The surface this nanobody covers on its target, an Hpt domain-containing protein from Neorhodopirellula lusitana, is mostly helical, with charged side chains and histidines beside a methionine-containing patch. All structures and outcomes here are computed predictions about the interface, not measurements.

Target sequence: MTDEMVQRFSVALARLAGDEDLLIAMATMVTDDAPEVIVRLEQQLEQTEMEEAAASAHKLKGMLSTFETDSPVAELEEVVHAARGGNSRQASESFQACRAPIHELLREIAALKN

Starting nanobody: EVQLQESGGGLVQAGGSLRLSCAASGRTFLIDSMGWFRQAPGKEREFVAEINLNGGRTYYADSVKGRFTISRDNAKNTVYLQMNSLKPEDTAVYYCAADGYDFSGDYYWGQGTQVTVSS

The two are predicted to dock like this:
């Protein structure tokens, strides 16, 4: 990993006891799987399938929280709880606000594989 | 890994109270939030309450607001669910859940504790 990558993910790396190989293995799994979860979540929000959307948002949050616990991952918590409460408007608006930053985070995570 | 151990379930009359505890062990520094789900016979598991361990922010299902209180003791890696004004509808197996760093996004689950509220 480069010095910039170590600094960007220093908290995540510290939680893994400095195990860079483990962090890179997790990065591979998350970047392989997260795009499909995002597509599913978007469809579920569009179709107001709120119980399913809550489950998908929670899955996405858990996948990403290895790498980042603040924004944009923290906003997924609001998507989960809005969906659990049946508030489809709030769930959709909360996800819209973090959609682009989540894709940017995925690009940063994908860079660990190089 | 993270292991969760629930306690405090039992039989109580309607209107009564119970306090559930869930102690986390193992790699507890990886836990972001903890909470409770429940499953009544013939029903799907449903969300009850959750607390963020870093900020103390709490969430409740509408059906338990005002009656149930989730709290934490970070020094003991333990969360509590105080259940007041219990109703027969609260009868279920209560599961502790932790939002951990399983990259698959799955909860860590406890074994469950039975709560039975008699009318």
């Amino acid at each position: 990993m480069t010095d910039e990558m170590v600094q960007r993910f220093s908290v995540a790396l510290a939680r893994l006891a400095g195990d860079e190989d483990l962090l890179i293995a997790m990065a591979t799994m998350v970047t392989d799987d997260a795009p499909e979860v995002i597509v599913r979540l978007e469809q579920q929000l569009e179709q107001t399938e709120m119980e399913e959307a809550a489950a998908s948002a929670h899955k996405l949050k858990g996948m990403l929280s290895t790498f980042e616990t603040d924004s944009p991952v923290a906003e997924l918590e609001e998507v989960v709880h809005a969906a659990r409460g049946g508030n489809s408007r709030q769930a959709s608006e909360s996800f819209q606000a973090c959609r682009a930053p989540i894709h940017e985070l995925l690009r940063e995570i994908a860079a660990l594989k190089n | 890994e993270v292991q969760l151990q629930e306690s405090g379930g039992g039989l109580v009359q309607a209107g009564g109270s119970l306090r559930l505890s869930c102690a986390a062990s193992g790699r507890t520094f990886l836990i972001d939030s903890m909470g409770w789900f429940r499953q009544a016979p013939g029903k799907e598991r449903e969300f009850v309450a959750e607390i963020n361990l870093n900020g103390g922010r709490t969430y409740y299902a509408d059906s338990v607001k005002g009656r149930f209180t989730i709290s934490r003791d970070n020094a003991k890696n333990t969360v509590y669910l105080q259940m007041n004004s219990l109703k027969p509808e609260d009868t279920a197996v209560y599961y502790c859940a932790a939002d951990g760093y399983d990259f698959s996004g799955d909860y860590y689950w406890g074994q469950g504790t039975q709560v039975t509220v008699s009318s």

Numbering is sequential along each chain, and edited positions always belong to the binder.

## Mutant 1: positions 50 and 99

The edits are E to Y at position 50 in CDR2 and D to E at position 99 in CDR3. E50 and D99 form salt bridges with target R84 and K61, and hydrogen bonds with target H81 and H58, respectively. The result is predicted to bind more loosely than the start. No reliable pose emerges, but both charge pairs may be disturbed.

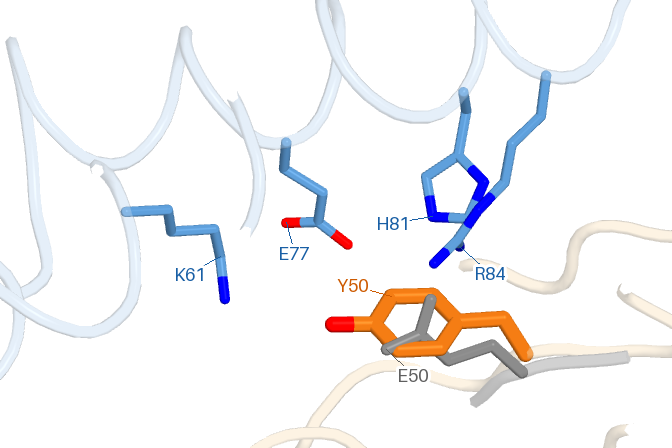
E to Y at position 50, overlaid on the earlier pose, with the old side chain gray, the new one orange, and target K61, H81 and R84 blue. The close-ups each come from a single predicted structure, whose polar contacts are dashed; some don't hold up in repeat predictions, and the text doesn't count them.

## Mutant 2: positions 50 and 105

E to T at position 50 replaces the partner of target R84, while G to Y at position 105 replaces a CDR3 glycine whose backbone hydrogen-bonds to target H58. Our model suggests that the pair hinders recognition. The pose is uncertain, and either lost charge or added bulk could be responsible.

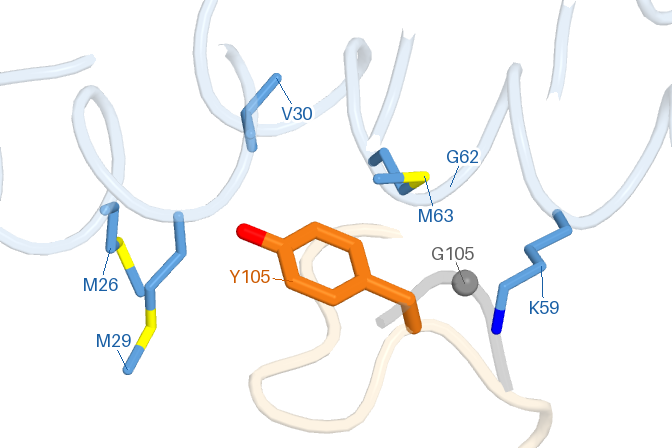
G to Y at position 105, overlaid on the earlier pose near target K59, G62 and M63.

## Mutant 3: positions 52 and 99

N to F at position 52, which grazes target E77, accompanies D to K at position 99, the partner of target K61. Predicted affinity declines. The new contacts are unresolved, though a lysine facing another lysine would plausibly turn attraction into repulsion.

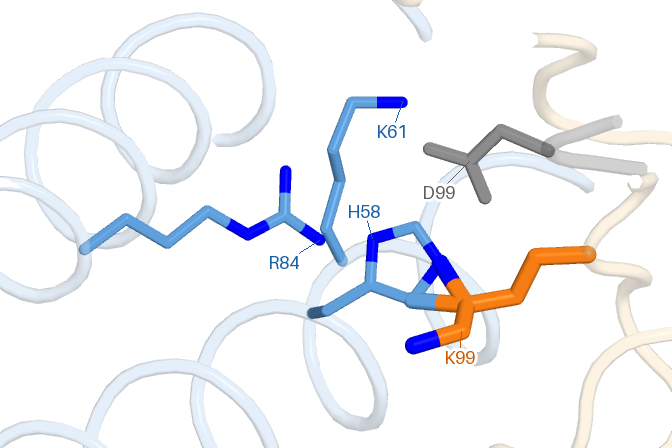
D to K at position 99, with target H58, K61 and R84.

## Mutant 4: positions 59 and 105

This mutant combines Y to K at position 59 with G to F at position 105. In CDR2, Y59 rests against target E77 and H81 and hydrogen-bonds to E78, while G105 bonds to target H58. The modelled interaction is weakened. Without a dependable pose, lost ring packing and crowding at 105 both remain possible causes.

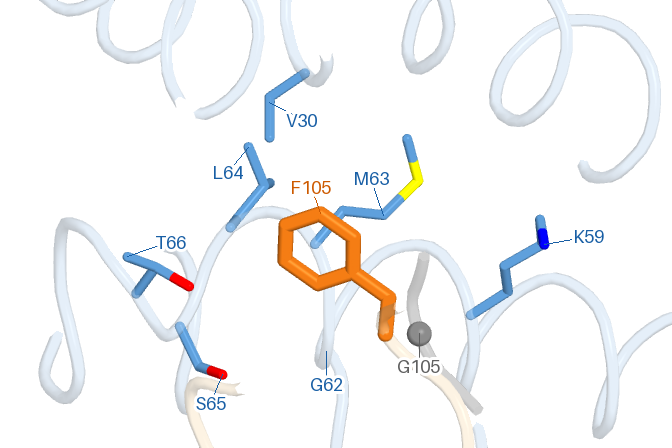
G to F at position 105, overlaid on the earlier pose near target K59, G62 and M63.

## Mutant 5: positions 59 and 104

Y to H at position 59 changes the ring against target E77 and H81, and S to Q at position 104 changes a residue whose backbone bonds to target K59. In this model, binding appears no better or worse. The pose is uncertain, but histidine may preserve some packing, and a backbone bond need not depend on serine.

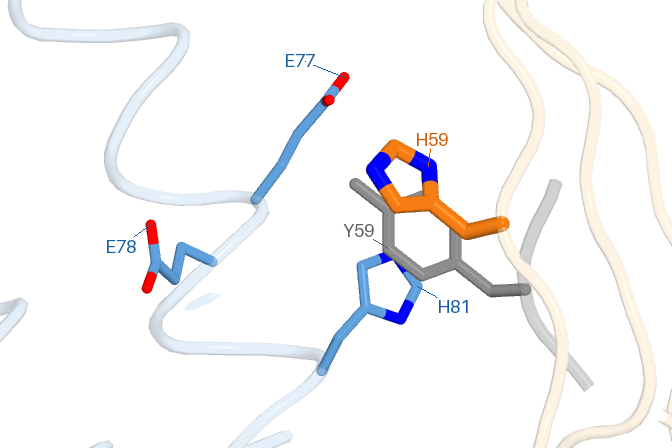
Y to H at position 59, with target E77, E78 and H81.

## Mutant 6: position 105

G to R at position 105 alone alters the glycine bonded to target H58. The mutant is a looser predicted binder than the start. It cannot be placed reliably, but together with the tyrosine and phenylalanine mutants it suggests that large side chains fit poorly here.

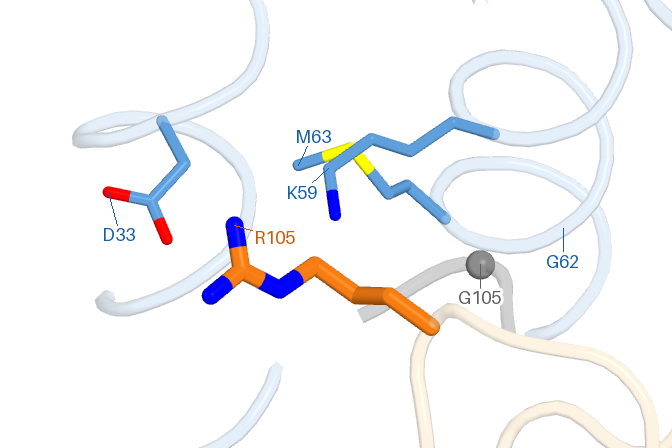
G to R at position 105, overlaid on the earlier pose near target D33, K59 and M63.

## Mutant 7: positions 32 and 107

D to W at position 32 replaces a CDR1 acid paired with target K61. Y to T at position 107 replaces a ring that lies against target H58 and hydrogen-bonds to it and R84. Our model suggests that recognition is essentially unaffected. With no trustworthy pose, this tolerance goes unexplained.

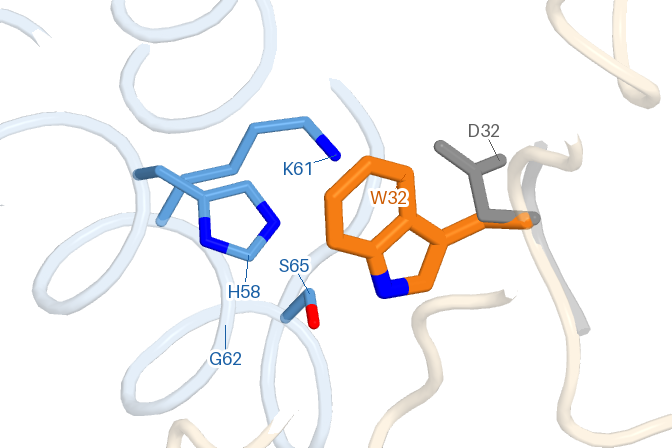
D to W at position 32, overlaid on the earlier pose near target H58, K61 and S65.

## Mutant 8: position 29

F to S at position 29 removes a CDR1 ring that only brushes target R15. Predicted affinity holds steady. Serine makes no lasting contact, so the ring probably contributes little.

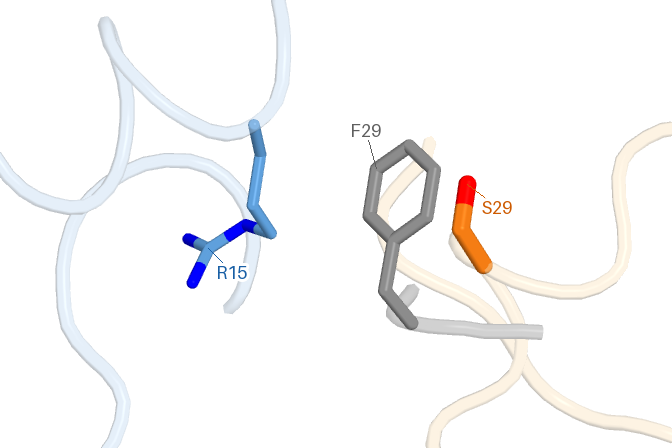
F to S at position 29, with target R15.

## Mutant 9: positions 50 and 52

E to W at position 50 and N to W at position 52 replace the acid engaging target H81 and R84 and the amide near target E77. The computed interaction is weakened. The geometry is unsettled, but tryptophan cannot form the salt bridge, and two large rings may crowd the site.

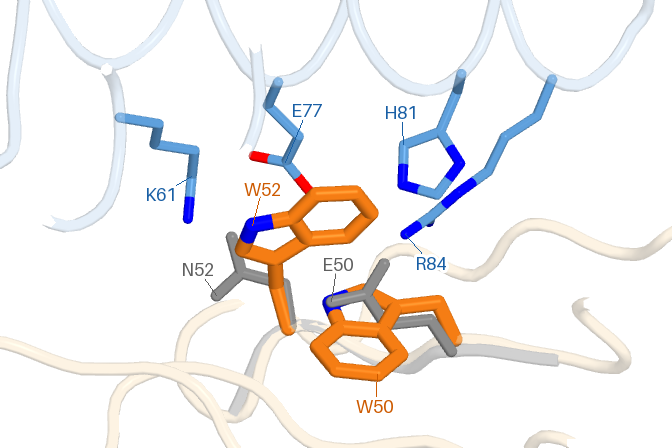
E to W at position 50 and N to W at position 52, overlaid on the earlier pose near target E77, H81 and R84.

## Mutant 10: positions 50 and 103

E to Y at position 50, opposite target R84, now comes with F to L at position 103, which leans on target M29. In this model, the nanobody appears worse at binding, and its pose is unclear. Every mutant lacking E50 has lost ground, suggesting that the acid matters, although none changes it alone.

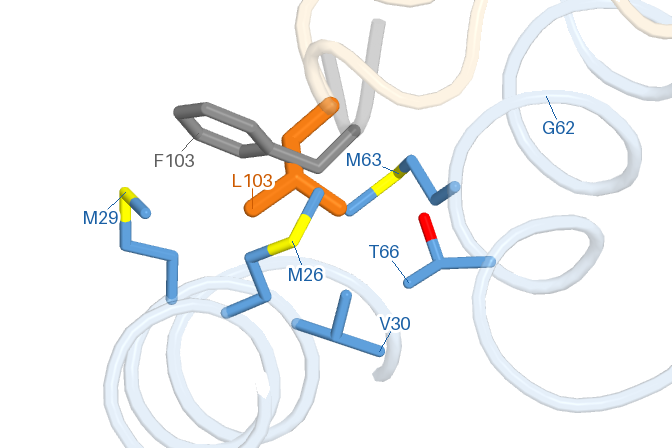
F to L at position 103, with target M26, M29 and V30.

## Mutant 11: positions 30 and 54

The start, still the best design so far, receives L to G at position 30 and N to K at position 54. L30 skims target R15, and N54 has no stable partner. The result is predicted to bind more tightly, and both edits carry forward. Neither new residue holds a contact, and binder E50 loses its hydrogen bond to target H81, so the contacts do not explain the gain.

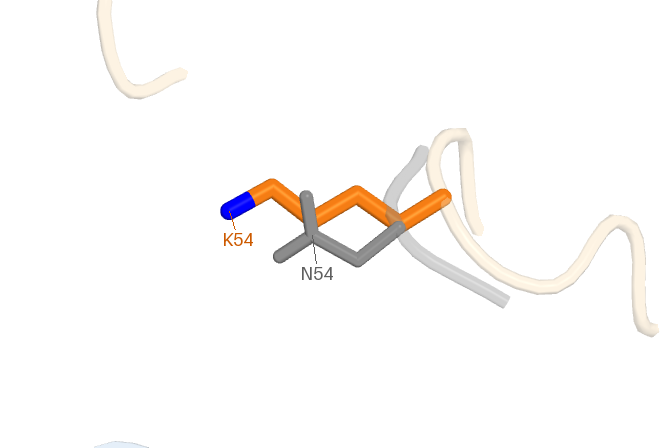
N to K at position 54, with no target residue close enough to draw.

## Mutant 12: positions 29 and 32

F to D at position 29, now without a steady contact, joins D to Q at position 32, which is paired with target K61. Our model suggests enhanced recognition, and both edits are kept. D29 has no stable partner, while Q32 lightly touches target K61, S65 and T69. Binder E50 regains its bond to target H81, and binder R57 loses a salt bridge to target E78. The benefit may come from the loops settling differently.

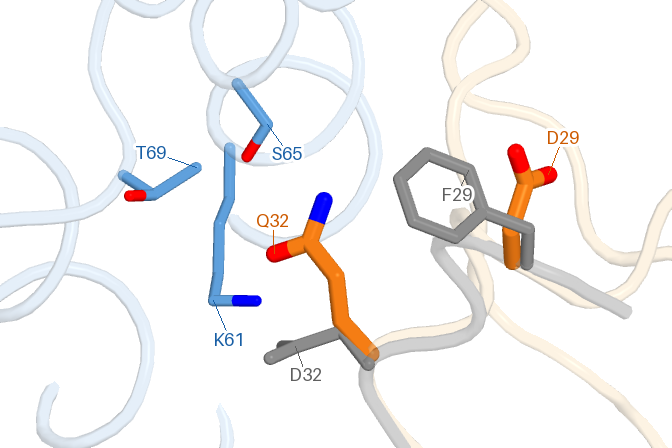
D to Q at position 32 and F to D at position 29, with target K61, S65 and T69.

## Mutant 13: positions 30 and 104

The edits are G to N at position 30, now grazing target R15, and S to N at position 104, whose backbone bonds to target K59. Predicted affinity holds steady, and neither is kept. N30 has no lasting contact, and N104 only brushes target K59 and M63. Changes elsewhere may cancel out: binder R57 and G105 regain bonds to target E78 and H58, while binder D106 loses a salt bridge to target K59.

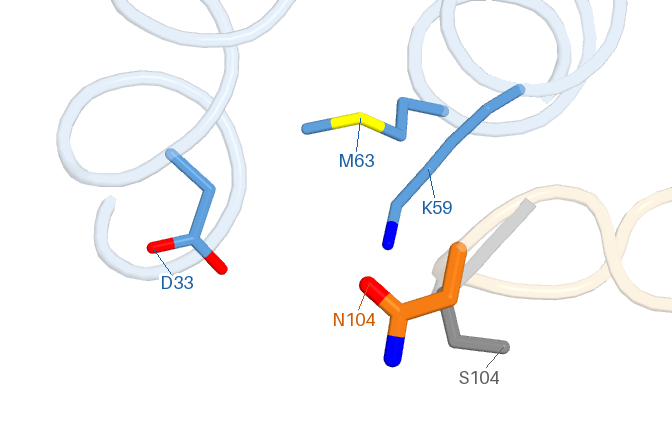
S to N at position 104, with target D33, K59 and M63.

## Mutant 14: positions 101 and 103

Y to T at position 101 and F to I at position 103 replace two CDR3 rings. In the best design so far, Y101 only skims target R15 and T66, while F103 rests on target M26 and M29. The modelled interaction is strengthened, and both edits stay. T101 packs against target R15 and makes a backbone hydrogen bond to T66, while I103 adds target V30 to the methionine contacts. Smaller, branched side chains may let the loop sit closer.

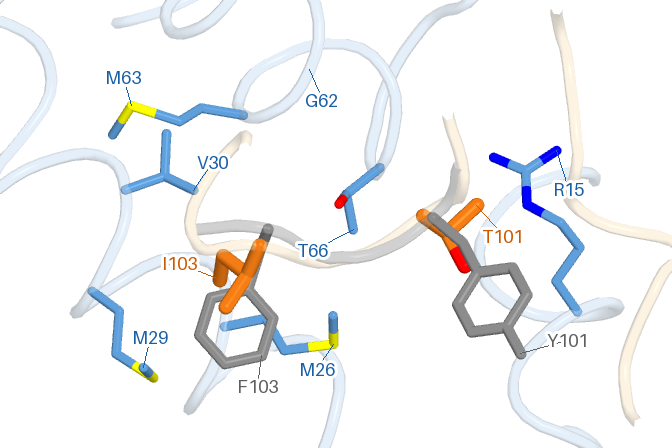
Y to T at position 101 and F to I at position 103, with target R15, M26, M29, V30 and T66.

## Mutant 15: positions 32 and 55

Q to Y at position 32, now resting on target T69, comes with G to N at position 55, which has no stable partner. In this model, binding appears worse than in the best design so far, and the pair is dropped. Y32 packs against target K61 and S65, N55 stays unengaged, and binder Y59 gains a hydrogen bond to target E78. These contacts do not account for the decline.

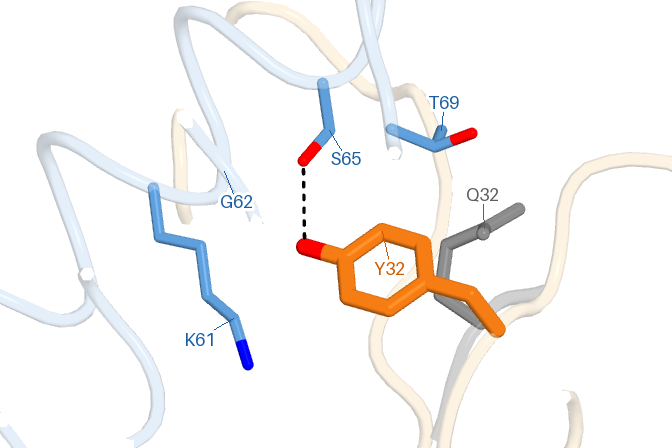
Q to Y at position 32, with target K61, S65 and T69.

## Mutant 16: position 56

G to D at position 56 changes a CDR2 residue with no persistent target contact. The mutant is predicted to bind more loosely than the best design so far and is set aside. D56 also finds no partner, so the cost may lie in loop shape, since glycine allows backbone angles that other residues resist.

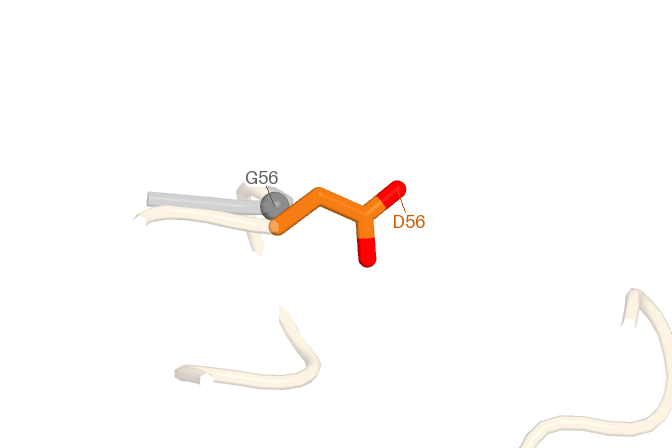
G to D at position 56, with no target residue near enough to show.

## Mutant 17: position 104

S to Y at position 104 alters the residue whose backbone bonds to target K59. Predicted affinity improves, and the edit is kept. Y104 packs against target M29, V30 and M63 and hydrogen-bonds to D33, while binder I103 gives up its packing on target M26, M29 and V30. Tyrosine seems to take over this patch, with a ring for the nonpolar surface, which glutamine and asparagine lack, and a hydroxyl for the neighbouring acid.

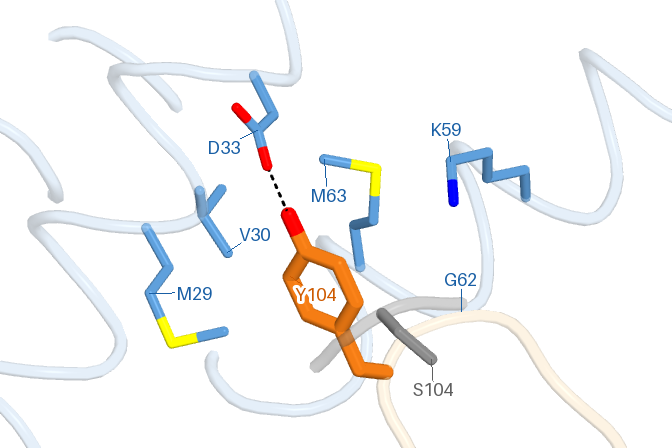
S to Y at position 104, with target M29, V30, D33 and M63.

## What the target wants

Mutant 17 is the best design overall, with far better predicted binding than the start. It carries D29, G30, Q32, K54, T101, I103 and Y104.

Final sequence: EVQLQESGGGLVQAGGSLRLSCAASGRTDGIQSMGWFRQAPGKEREFVAEINLKGGRTYYADSVKGRFTISRDNAKNTVYLQMNSLKPEDTAVYYCAADGTDIYGDYYWGQGTQVTVSS

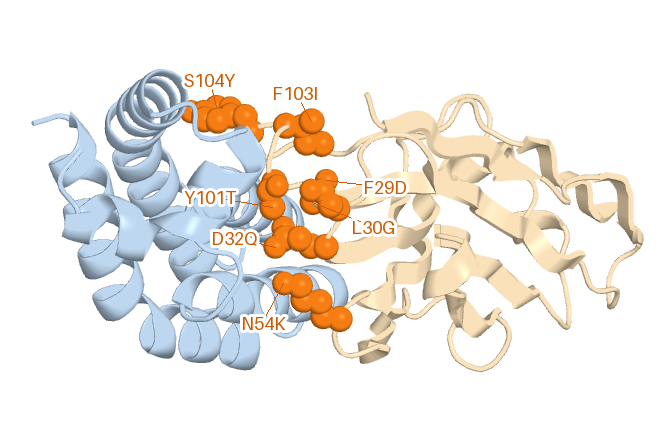
The final complex, with the target pale blue, the binder pale orange and side chains that differ from the start as orange spheres.

The predictions favor keeping acids at binder positions 50 and 99, facing target R84 and K61, even though E50 lies near the like charge of target E77. Aromatic rings surround these pairs: binder F47 and Y59 lie against target H81, and binder Y107 against target H58, although paired edits at 59 and 107 can be tolerated. Binder N52 and Y59 also hydrogen-bond to target E77.

The one predicted gain traced to a single edit is tyrosine at 104, spanning the target's nonpolar patch and D33. Compact, branched residues at 101 and 103 and glutamine at 32, which ends up hydrogen-bonded to target S65, are favored on the evidence of paired edits only.

The predictions argue against replacing the two central acids, adding bulk at 105 or putting aspartate at 56, where even a residue without a steady target contact affects modelled binding.